Substitutions in a nanobody against an HxlR family regulator

The surface covered by this nanobody is a largely helical face of an HxlR family transcriptional regulator from Ktedonobacterales. It combines a hydrophobic patch of leucine, valine and methionine with an arginine-bearing loop and a helical stretch rich in glutamate. All structures and binding effects described here are computed, and none has been measured.

Target sequence: MCTRYQQAANLISKRWTPLILKVLLLRPCHYSEIARMVGHISDRVLSIRLRELEEQEIIKRTVFNEIPVRVEYELTAKGQALSEVVEAIERWGAEWLPKPGEDSTPQKDVQQKTG

Starting nanobody: QVQLVESGGGLVQPGGSLRLSCAASGFTFNDYIMNWVRQPPGKGLEWVSGISPLSDLATYADSVEGRFTIIRDNDKKMVYLQMTSLKTEDTAVYYCAKDKGGNIRRLLRRLARESEGQGTQVTVSS

Predicted structure:
């Protein structure tokens, strides 16, 4: 049986999961918006990650009664509590890793990037 | 102690451009998501845009996506909103706001009770 630390570490260390959380910390999103903003994630992997996060009650799906029907993913209170973890990753990265542009990545077709 | 000072608003014609500025002080700027929120005449607050602490991710309300760009300068503790292709529907008082994220509705409720700055008026009119 995994310890609580191991369970938390396994959760946050899955590829794409920290970035999905970071996206949802900014706003609730449709599936396609998450896919665009995360970038380079397959639909299969994104669907798996979102299902896992939903099963762990970190995110929830909300169906809006509109025409056409809108479905959004958003952080639960449990998921919002992970903001401190995302912040710690950001602070450590800002201190110890190269700034964007110093170790340039090719321009991407991501919907929005600021810098 | 916390201060957010918005500026750069004005009167422009539809299709025009403006850049809003927000000077921040009194808190650890680099720890927060920064947001633009607006209040159209006779309406409640609506969220416009947000930017991650490291500037590597920005999001926009559907109504402004493709027309507005949020930018932050962590060295100067400044947030900007570059607005282009302005429409009459963009007429509002614009506020900047800090947040830890995850709940835009909570952010808007907080600002409705206790605005952190006076905002800057943008009027789009022919």
């Amino acid at each position: 049986m995994c310890t609580r630390y191991q369970q938390a570490a396994n959760l946050i260390s899955k590829r794409w999961t920290p970035l999905i959380l970071k996206v949802l910390l900014l706003r609730p999103c449709h599936y396609s918006e998450i896919a665009r903003m995360v970038g380079h994630i397959s639909d299969r992997v994104l669907s798996i990650r979102l299902r896992e996060l939903e099963e762990q009650e970190i995110i929830k799906r909300t169906v809006f009664n509109e025409i056409p029907v809108r479905v959004e993913y958003e952080l639960t209170a449990k998921g919002q509590a992970l903001s401190e973890v995302v912040e710690a990753i950001e602070r450590w990265g800002a201190e110890w890793l190269p700034k964007p542009g110093e170790d340039s990545t090719p321009q991407k077709d991501v919907q929005q990037k600021t810098g | 102690q916390v201060q957010l000072v918005e500026s750069g608003g004005g009167l422009v014609q539809p299709g025009g451009s403006l850049r809003l500025s927000c000077a921040a002080s009194g808190f650890t700027f680099n720890d927060y998501i920064m947001n633009w929120v607006r209040q159209p005449p006779g309406k409640g607050l609506e969220w416009v845009s947000g930017i991650s602490p490291l500037s590597d991710l920005a999001t926009y309300a559907d109504s402004v996506e493709g027309r507005f760009t949020i930018i932050r300068d962590n060295d100067k503790k400044m947030v900007y909103l570059q607005m282009t292709s302005l429409k009459t529907e963009d007429t509002a008082v614009y506020y900047c706001a800090k947040d830890k994220g995850g709940n835009i509705r909570r952010l808007l409720r907080r600002l409705a009770r206790e605005s952190e700055g006076q905002g800057t008026q943008v009027t789009v009119s022919s």

Numbering is sequential along each chain and follows no antibody scheme. In the starting model, binder Ile33, Leu57 and Thr59 cover the hydrophobic patch around target Leu26, while binder Trp47, Tyr60, Asp62 and Ile104 gather around target Arg27. Binder Pro53, Leu54 and Lys100 face the helix carrying target Glu87 and Glu90. Each design is made from the best design so far and compared with it.

The first design carries S52N, and computed binding goes down sharply. Binder Ser52 only grazes target Lys22, Leu26 and Glu90, yet with asparagine there the nanobody cannot be placed reliably. The space may be too tight for a larger side chain.

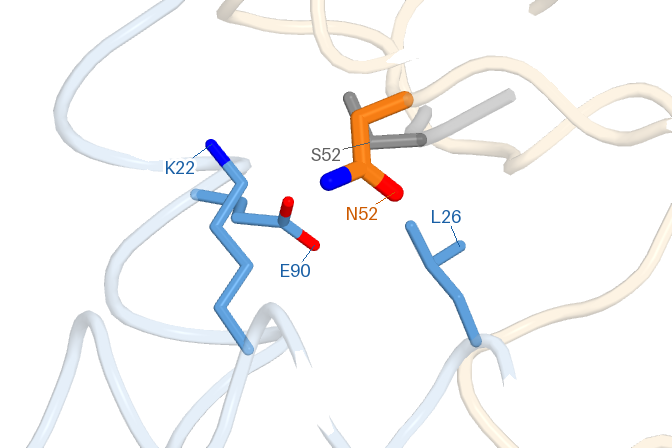
S52N is shown beside target Lys22, Leu26 and Glu90, with the old side chain in gray, the new one in orange and target residues in blue. Dashes in these pictures mark polar contacts in a single prediction; only those that persist from model to model count as bonds in the text.

With N103S, predicted affinity is much lower. Binder Asn103 rests against target Gln80, and the serine variant has no dependable bound arrangement. A shorter side chain plausibly fails to reach the glutamine.

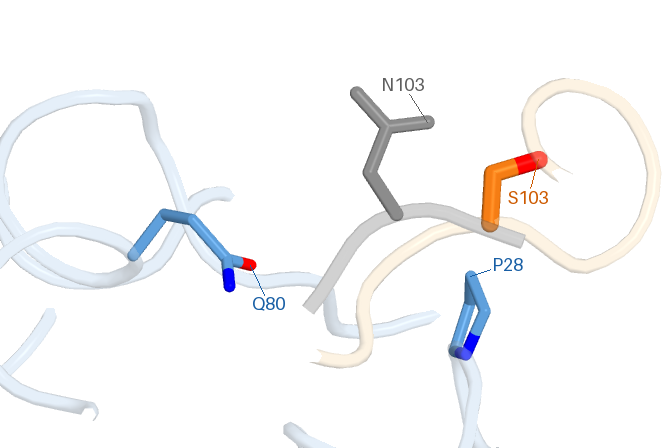
N103S is shown with target Pro28 and Gln80.

The G102Y design is predicted to bind far more weakly. Binder Gly102 uses its backbone to hydrogen bond with the backbone of target Leu25 and with target Gln80. The variant gives no trustworthy complex, probably because such a close approach of the main chain leaves no room for a ring.

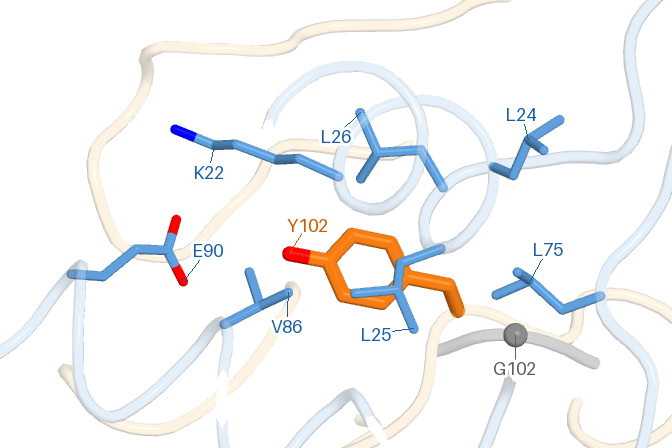
G102Y is laid onto the earlier design's pose, among target residues including Leu24, Leu25, Leu26 and Leu75.

L57T makes the modelled interface deteriorate severely. Binder Leu57 lies across target Lys22, Val23, Leu26 and Met37. Threonine is shorter and more polar, so it would likely cover this patch poorly, although the variant's placement is too uncertain to show its contacts.

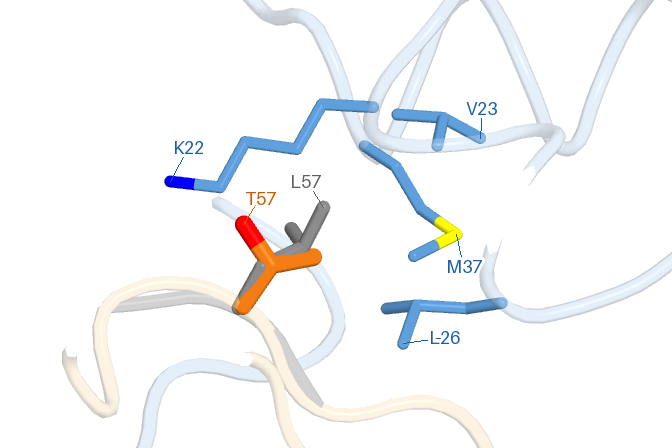
L57T is overlaid on the earlier design's pose, with target Lys22, Val23, Leu26 and Met37.

P53L and K100G come together, and computed binding drops steeply. Binder Pro53 sits against target Glu90, while binder Lys100 lies along target Glu87 and forms a salt bridge with it. Losing that charge pair could matter, but no clear binding mode emerges and this design cannot separate the two substitutions.

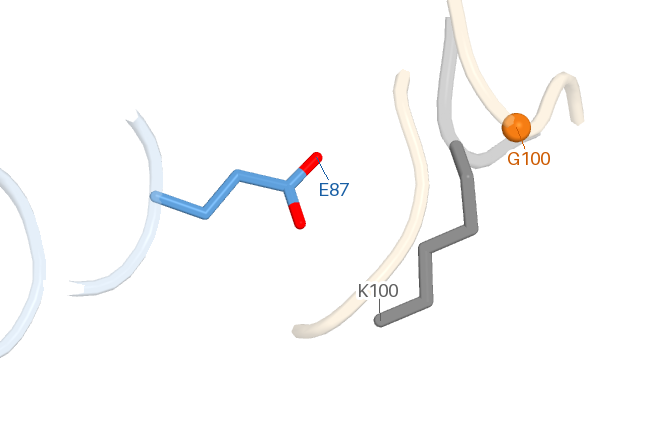
K100G is shown with target Glu87.

For I104N, predicted affinity is lower. Binder Ile104 leans on target Arg27, whose long side chain offers a hydrocarbon stem as well as a charge. Asparagine may be a poorer partner for that stem, though the variant has no reliable pose to inspect. The starting nanobody remains the best design so far.

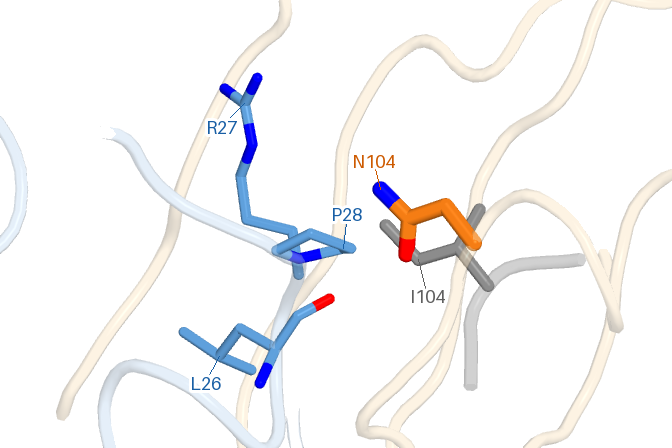
I104N is shown beside target Leu26, Arg27 and Pro28.

With D31R, computed binding goes up. Binder Asp31 makes only glancing contact with target Glu87 and Arg91, whereas Arg31 lies against Glu87 and forms a salt bridge. Offering a positive charge to this glutamate appears to outweigh the nearness of the like-charged target Arg91. Elsewhere, binder Pro53 and Lys100 lose their packing against target Glu90 and Glu87, respectively. D31R is carried forward.

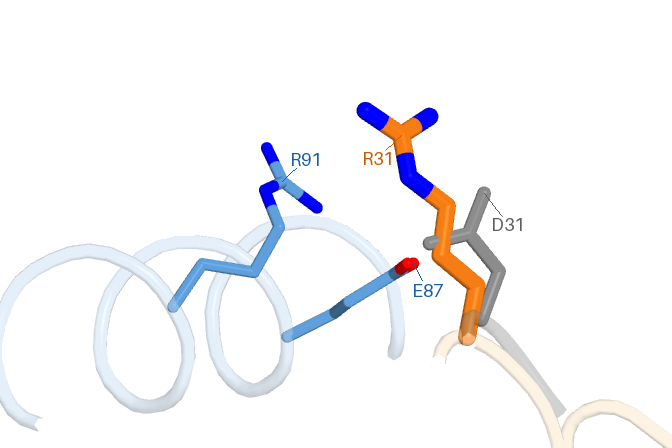
D31R is shown with target Glu87 and Arg91.

A design combining S55G and G102D is predicted to bind much more weakly. Binder Ser55 has no lasting contact with the target, while Gly102 supplies the backbone hydrogen bonds to target Leu25 and Gln80. The variant cannot be positioned with confidence. Crowding at position 102 would agree with G102Y, but an effect of S55G on its own loop cannot be excluded.

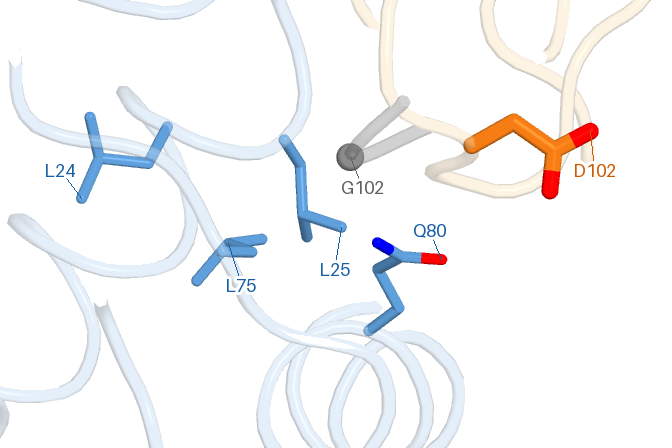
G102D is laid onto the earlier design's pose, with target Leu24, Leu25, Leu75 and Gln80.

After R31Y, the modelled interface deteriorates greatly. Tyrosine cannot keep the salt bridge from binder Arg31 to target Glu87, and the bound arrangement becomes uncertain. Since the starting aspartate also lacks that bridge, the bulk of the ring may add to the cost. Arg31 stays.

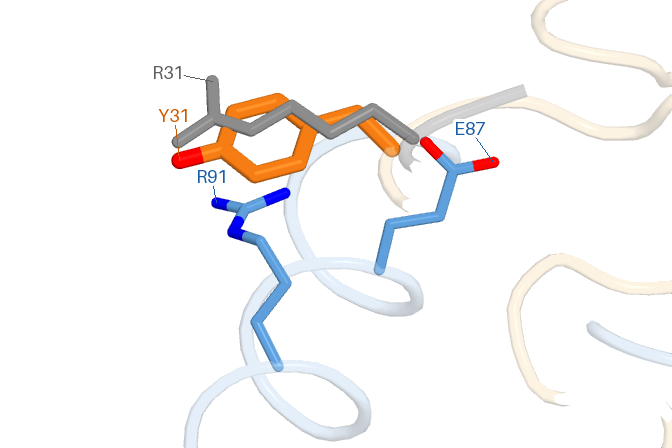
R31Y is shown beside target Glu87 and Arg91.

T59M gives higher predicted affinity. Binder Thr59 touches target Leu26, Arg27 and Met37, and methionine keeps these partners while reaching target Cys29. The nanobody shifts, and binder Pro53 meets target Glu90 again. A longer, flexible, nonpolar side chain seems to fill this edge of the hydrophobic patch better. The best design so far now holds D31R and T59M.

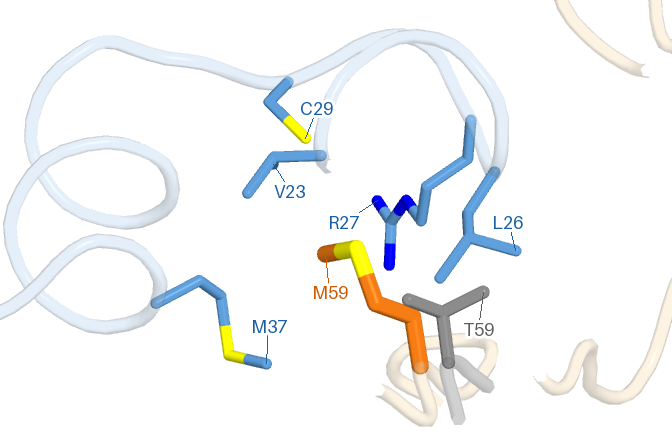
T59M is shown among target Val23, Leu26, Arg27, Cys29 and Met37.

When N30L and M59D are made together, computed binding goes far down. In an altered pose, binder Asp59 forms a salt bridge with target Arg27 and still touches Met37, but gives up Leu26 and Cys29. Binder Asn30 skims target Arg91, whereas Leu30 has no consistent partner, and binder Arg31 gains a salt bridge to target Glu84. The new charge pairs may fail to repay the lost hydrophobic contact, though N30L could share the blame.

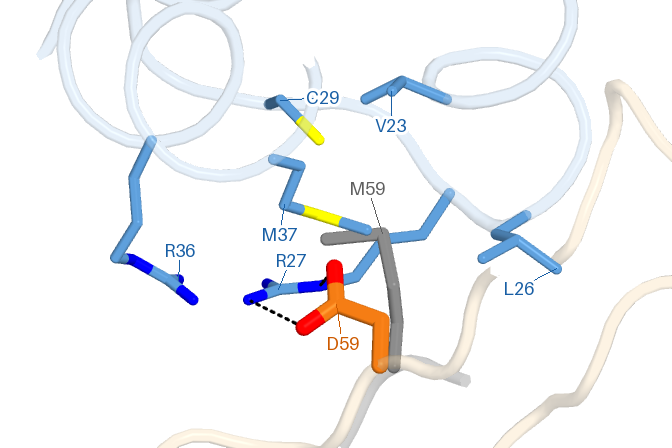
M59D is shown with target residues including Leu26, Arg27, Cys29 and Met37.

The L54R design is predicted to bind more weakly. Binder Leu54 rests on target Glu90 in the best design so far. Arg54 lies against target Ala94 instead and makes no salt bridge, while the nanobody moves and its Pro53 loses contact with Glu90. A positive charge near this acidic helix is apparently not enough in itself.

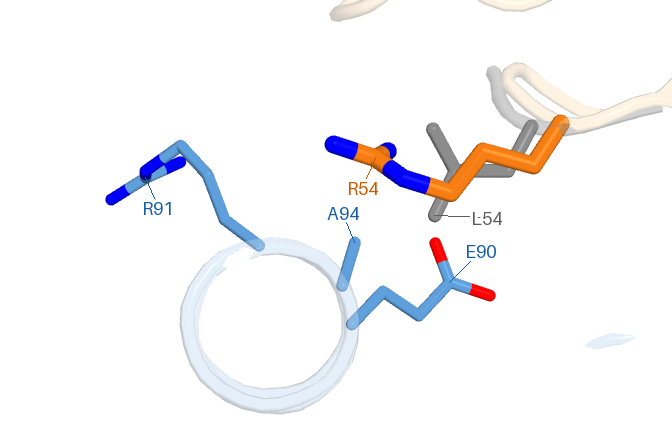
L54R is shown with target Glu90, Arg91 and Ala94.

With I33M, predicted affinity is far lower. Binder Ile33 nestles against target Leu25 and Leu26, and the methionine variant yields no convincing complex. Both side chains are hydrophobic, which suggests that the compact, branched shape of isoleucine matters here.

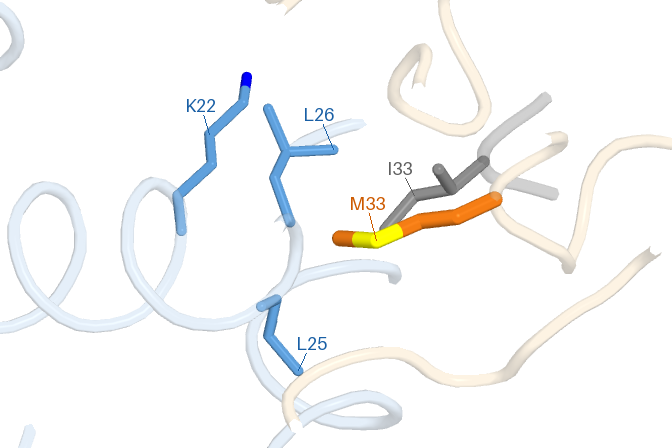
I33M is shown beside target Lys22, Leu25 and Leu26.

P53L is next paired with L54F, and the modelled interface improves. Binder Pro53 and Leu54 both contact target Glu90. Their replacements keep that contact, with Leu53 extending to target Glu87 and Phe54 to target Arg91 and Ala94. Broader coverage of the helix probably explains the gain, which belongs to the pair. Leu53 is tolerated here, casting some suspicion on K100G in the earlier pairing, although the backgrounds differ. Both substitutions join D31R and T59M.

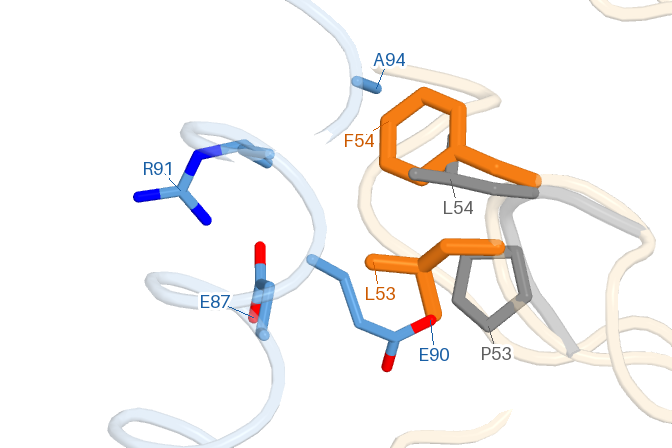
P53L and L54F are shown with target Glu87, Glu90, Arg91 and Ala94.

M59W sends computed binding sharply down. Binder Trp59 hydrogen bonds to the backbone of target Val23 and touches Leu26 and Met37, but lacks methionine's contacts with target Arg27 and Cys29. As the pose changes, binder Arg31, Ile33 and Leu57 lose packing against target Glu87, Leu25 and Leu26, respectively. Binder Gly101 gains a backbone hydrogen bond to target Gln80, and binder Ile104 reaches target Leu26. The large, rigid ring seems to disturb more than it adds.

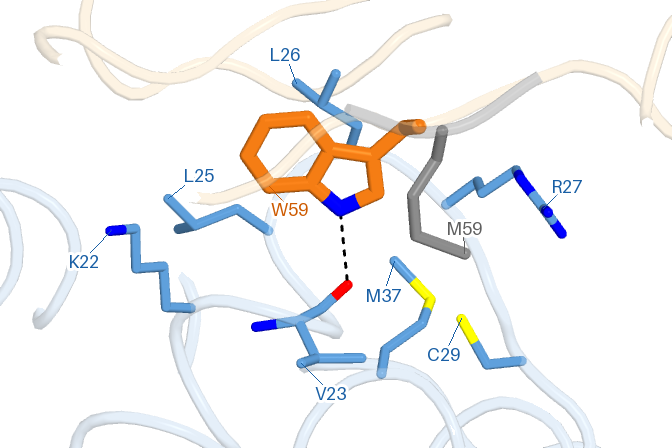
M59W is shown among target residues including Val23, Leu26, Arg27, Cys29 and Met37.

For L53D, predicted affinity is much lower. Binder Leu53 lies against target Glu87 and Glu90, and aspartate replaces that packing with a negative charge near both glutamates. Repulsion and lost contact are the likely causes.

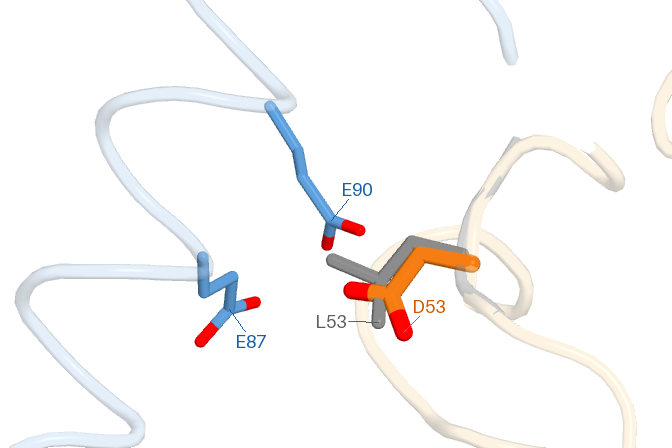
L53D is shown with target Glu87 and Glu90.

The design with D56R and K100H is predicted to bind far more weakly. Binder Asp56 forms a salt bridge with target Lys22, despite lying near target Glu90, and binder Lys100 pairs with target Glu87. Arginine reverses the first charge and histidine largely removes the second. Either change could be responsible, and the resulting model is too uncertain to tell.

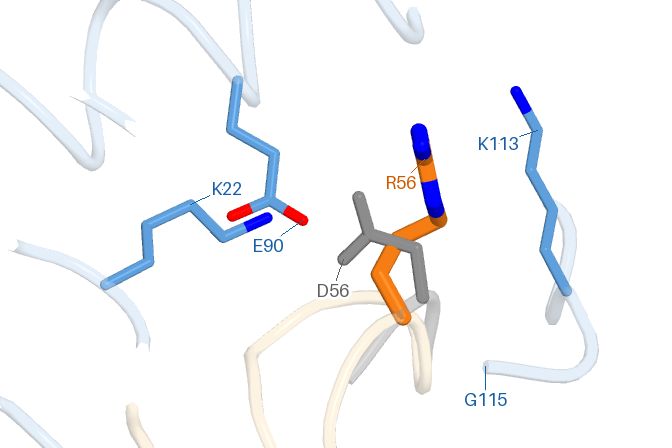
D56R is shown with target residues including Lys22 and Glu90.

F54Y leaves computed binding about unchanged. Binder Tyr54 covers target Glu90, Arg91 and Ala94 just as phenylalanine does, so the added hydroxyl appears to contribute little. Phe54 is kept.

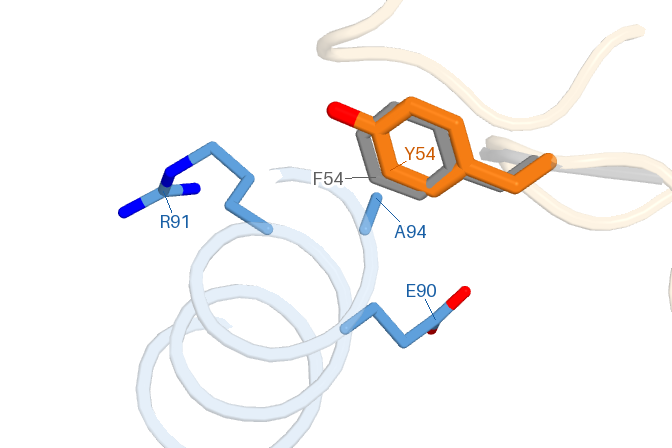
F54Y is shown beside target Glu90, Arg91 and Ala94.

The best design overall carries D31R, P53L, L54F and T59M. It is predicted to bind much more tightly than the starting nanobody, and its interface is modelled with confidence.

Final sequence: QVQLVESGGGLVQPGGSLRLSCAASGFTFNRYIMNWVRQPPGKGLEWVSGISLFSDLAMYADSVEGRFTIIRDNDKKMVYLQMTSLKTEDTAVYYCAKDKGGNIRRLLRRLARESEGQGTQVTVSS

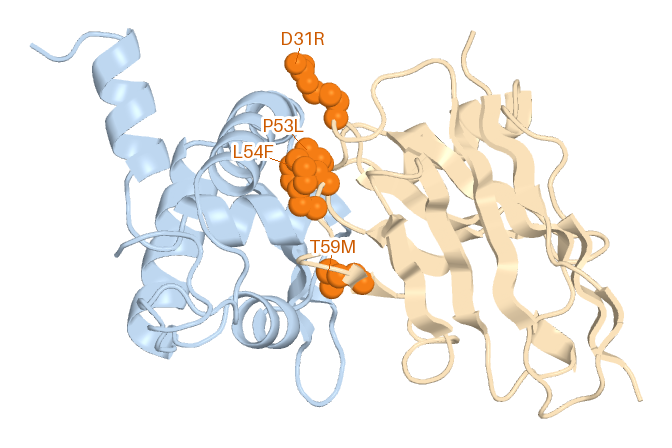
The whole final complex is shown with the target in pale blue, the binder in pale orange and the side chains that differ from the start as orange spheres.

Over the target's hydrophobic patch, the predictions favor nonpolar side chains of particular shapes: isoleucine at binder position 33, leucine at 57 and a flexible methionine at 59. Nearby, they favor a small serine at 52 and glycine at 102, whose backbone meets that of target Leu25. They also favor keeping binder Asn103 against target Gln80 and binder Ile104 against target Arg27.

Along the target's acidic helix, the preferred binder combines leucine at 53 with an aromatic ring at 54, either phenylalanine or tyrosine. Arginine at 31 pairs with target Glu87. Binder Lys100 and Asp56, paired with target Glu87 and Lys22, also look worth keeping, though neither is tested alone. The predictions argue against bulk at 52 or 102, a negative charge at 53, tyrosine at 31, arginine at 54, tryptophan at 59, and short polar side chains in place of those that cover the hydrophobic patch.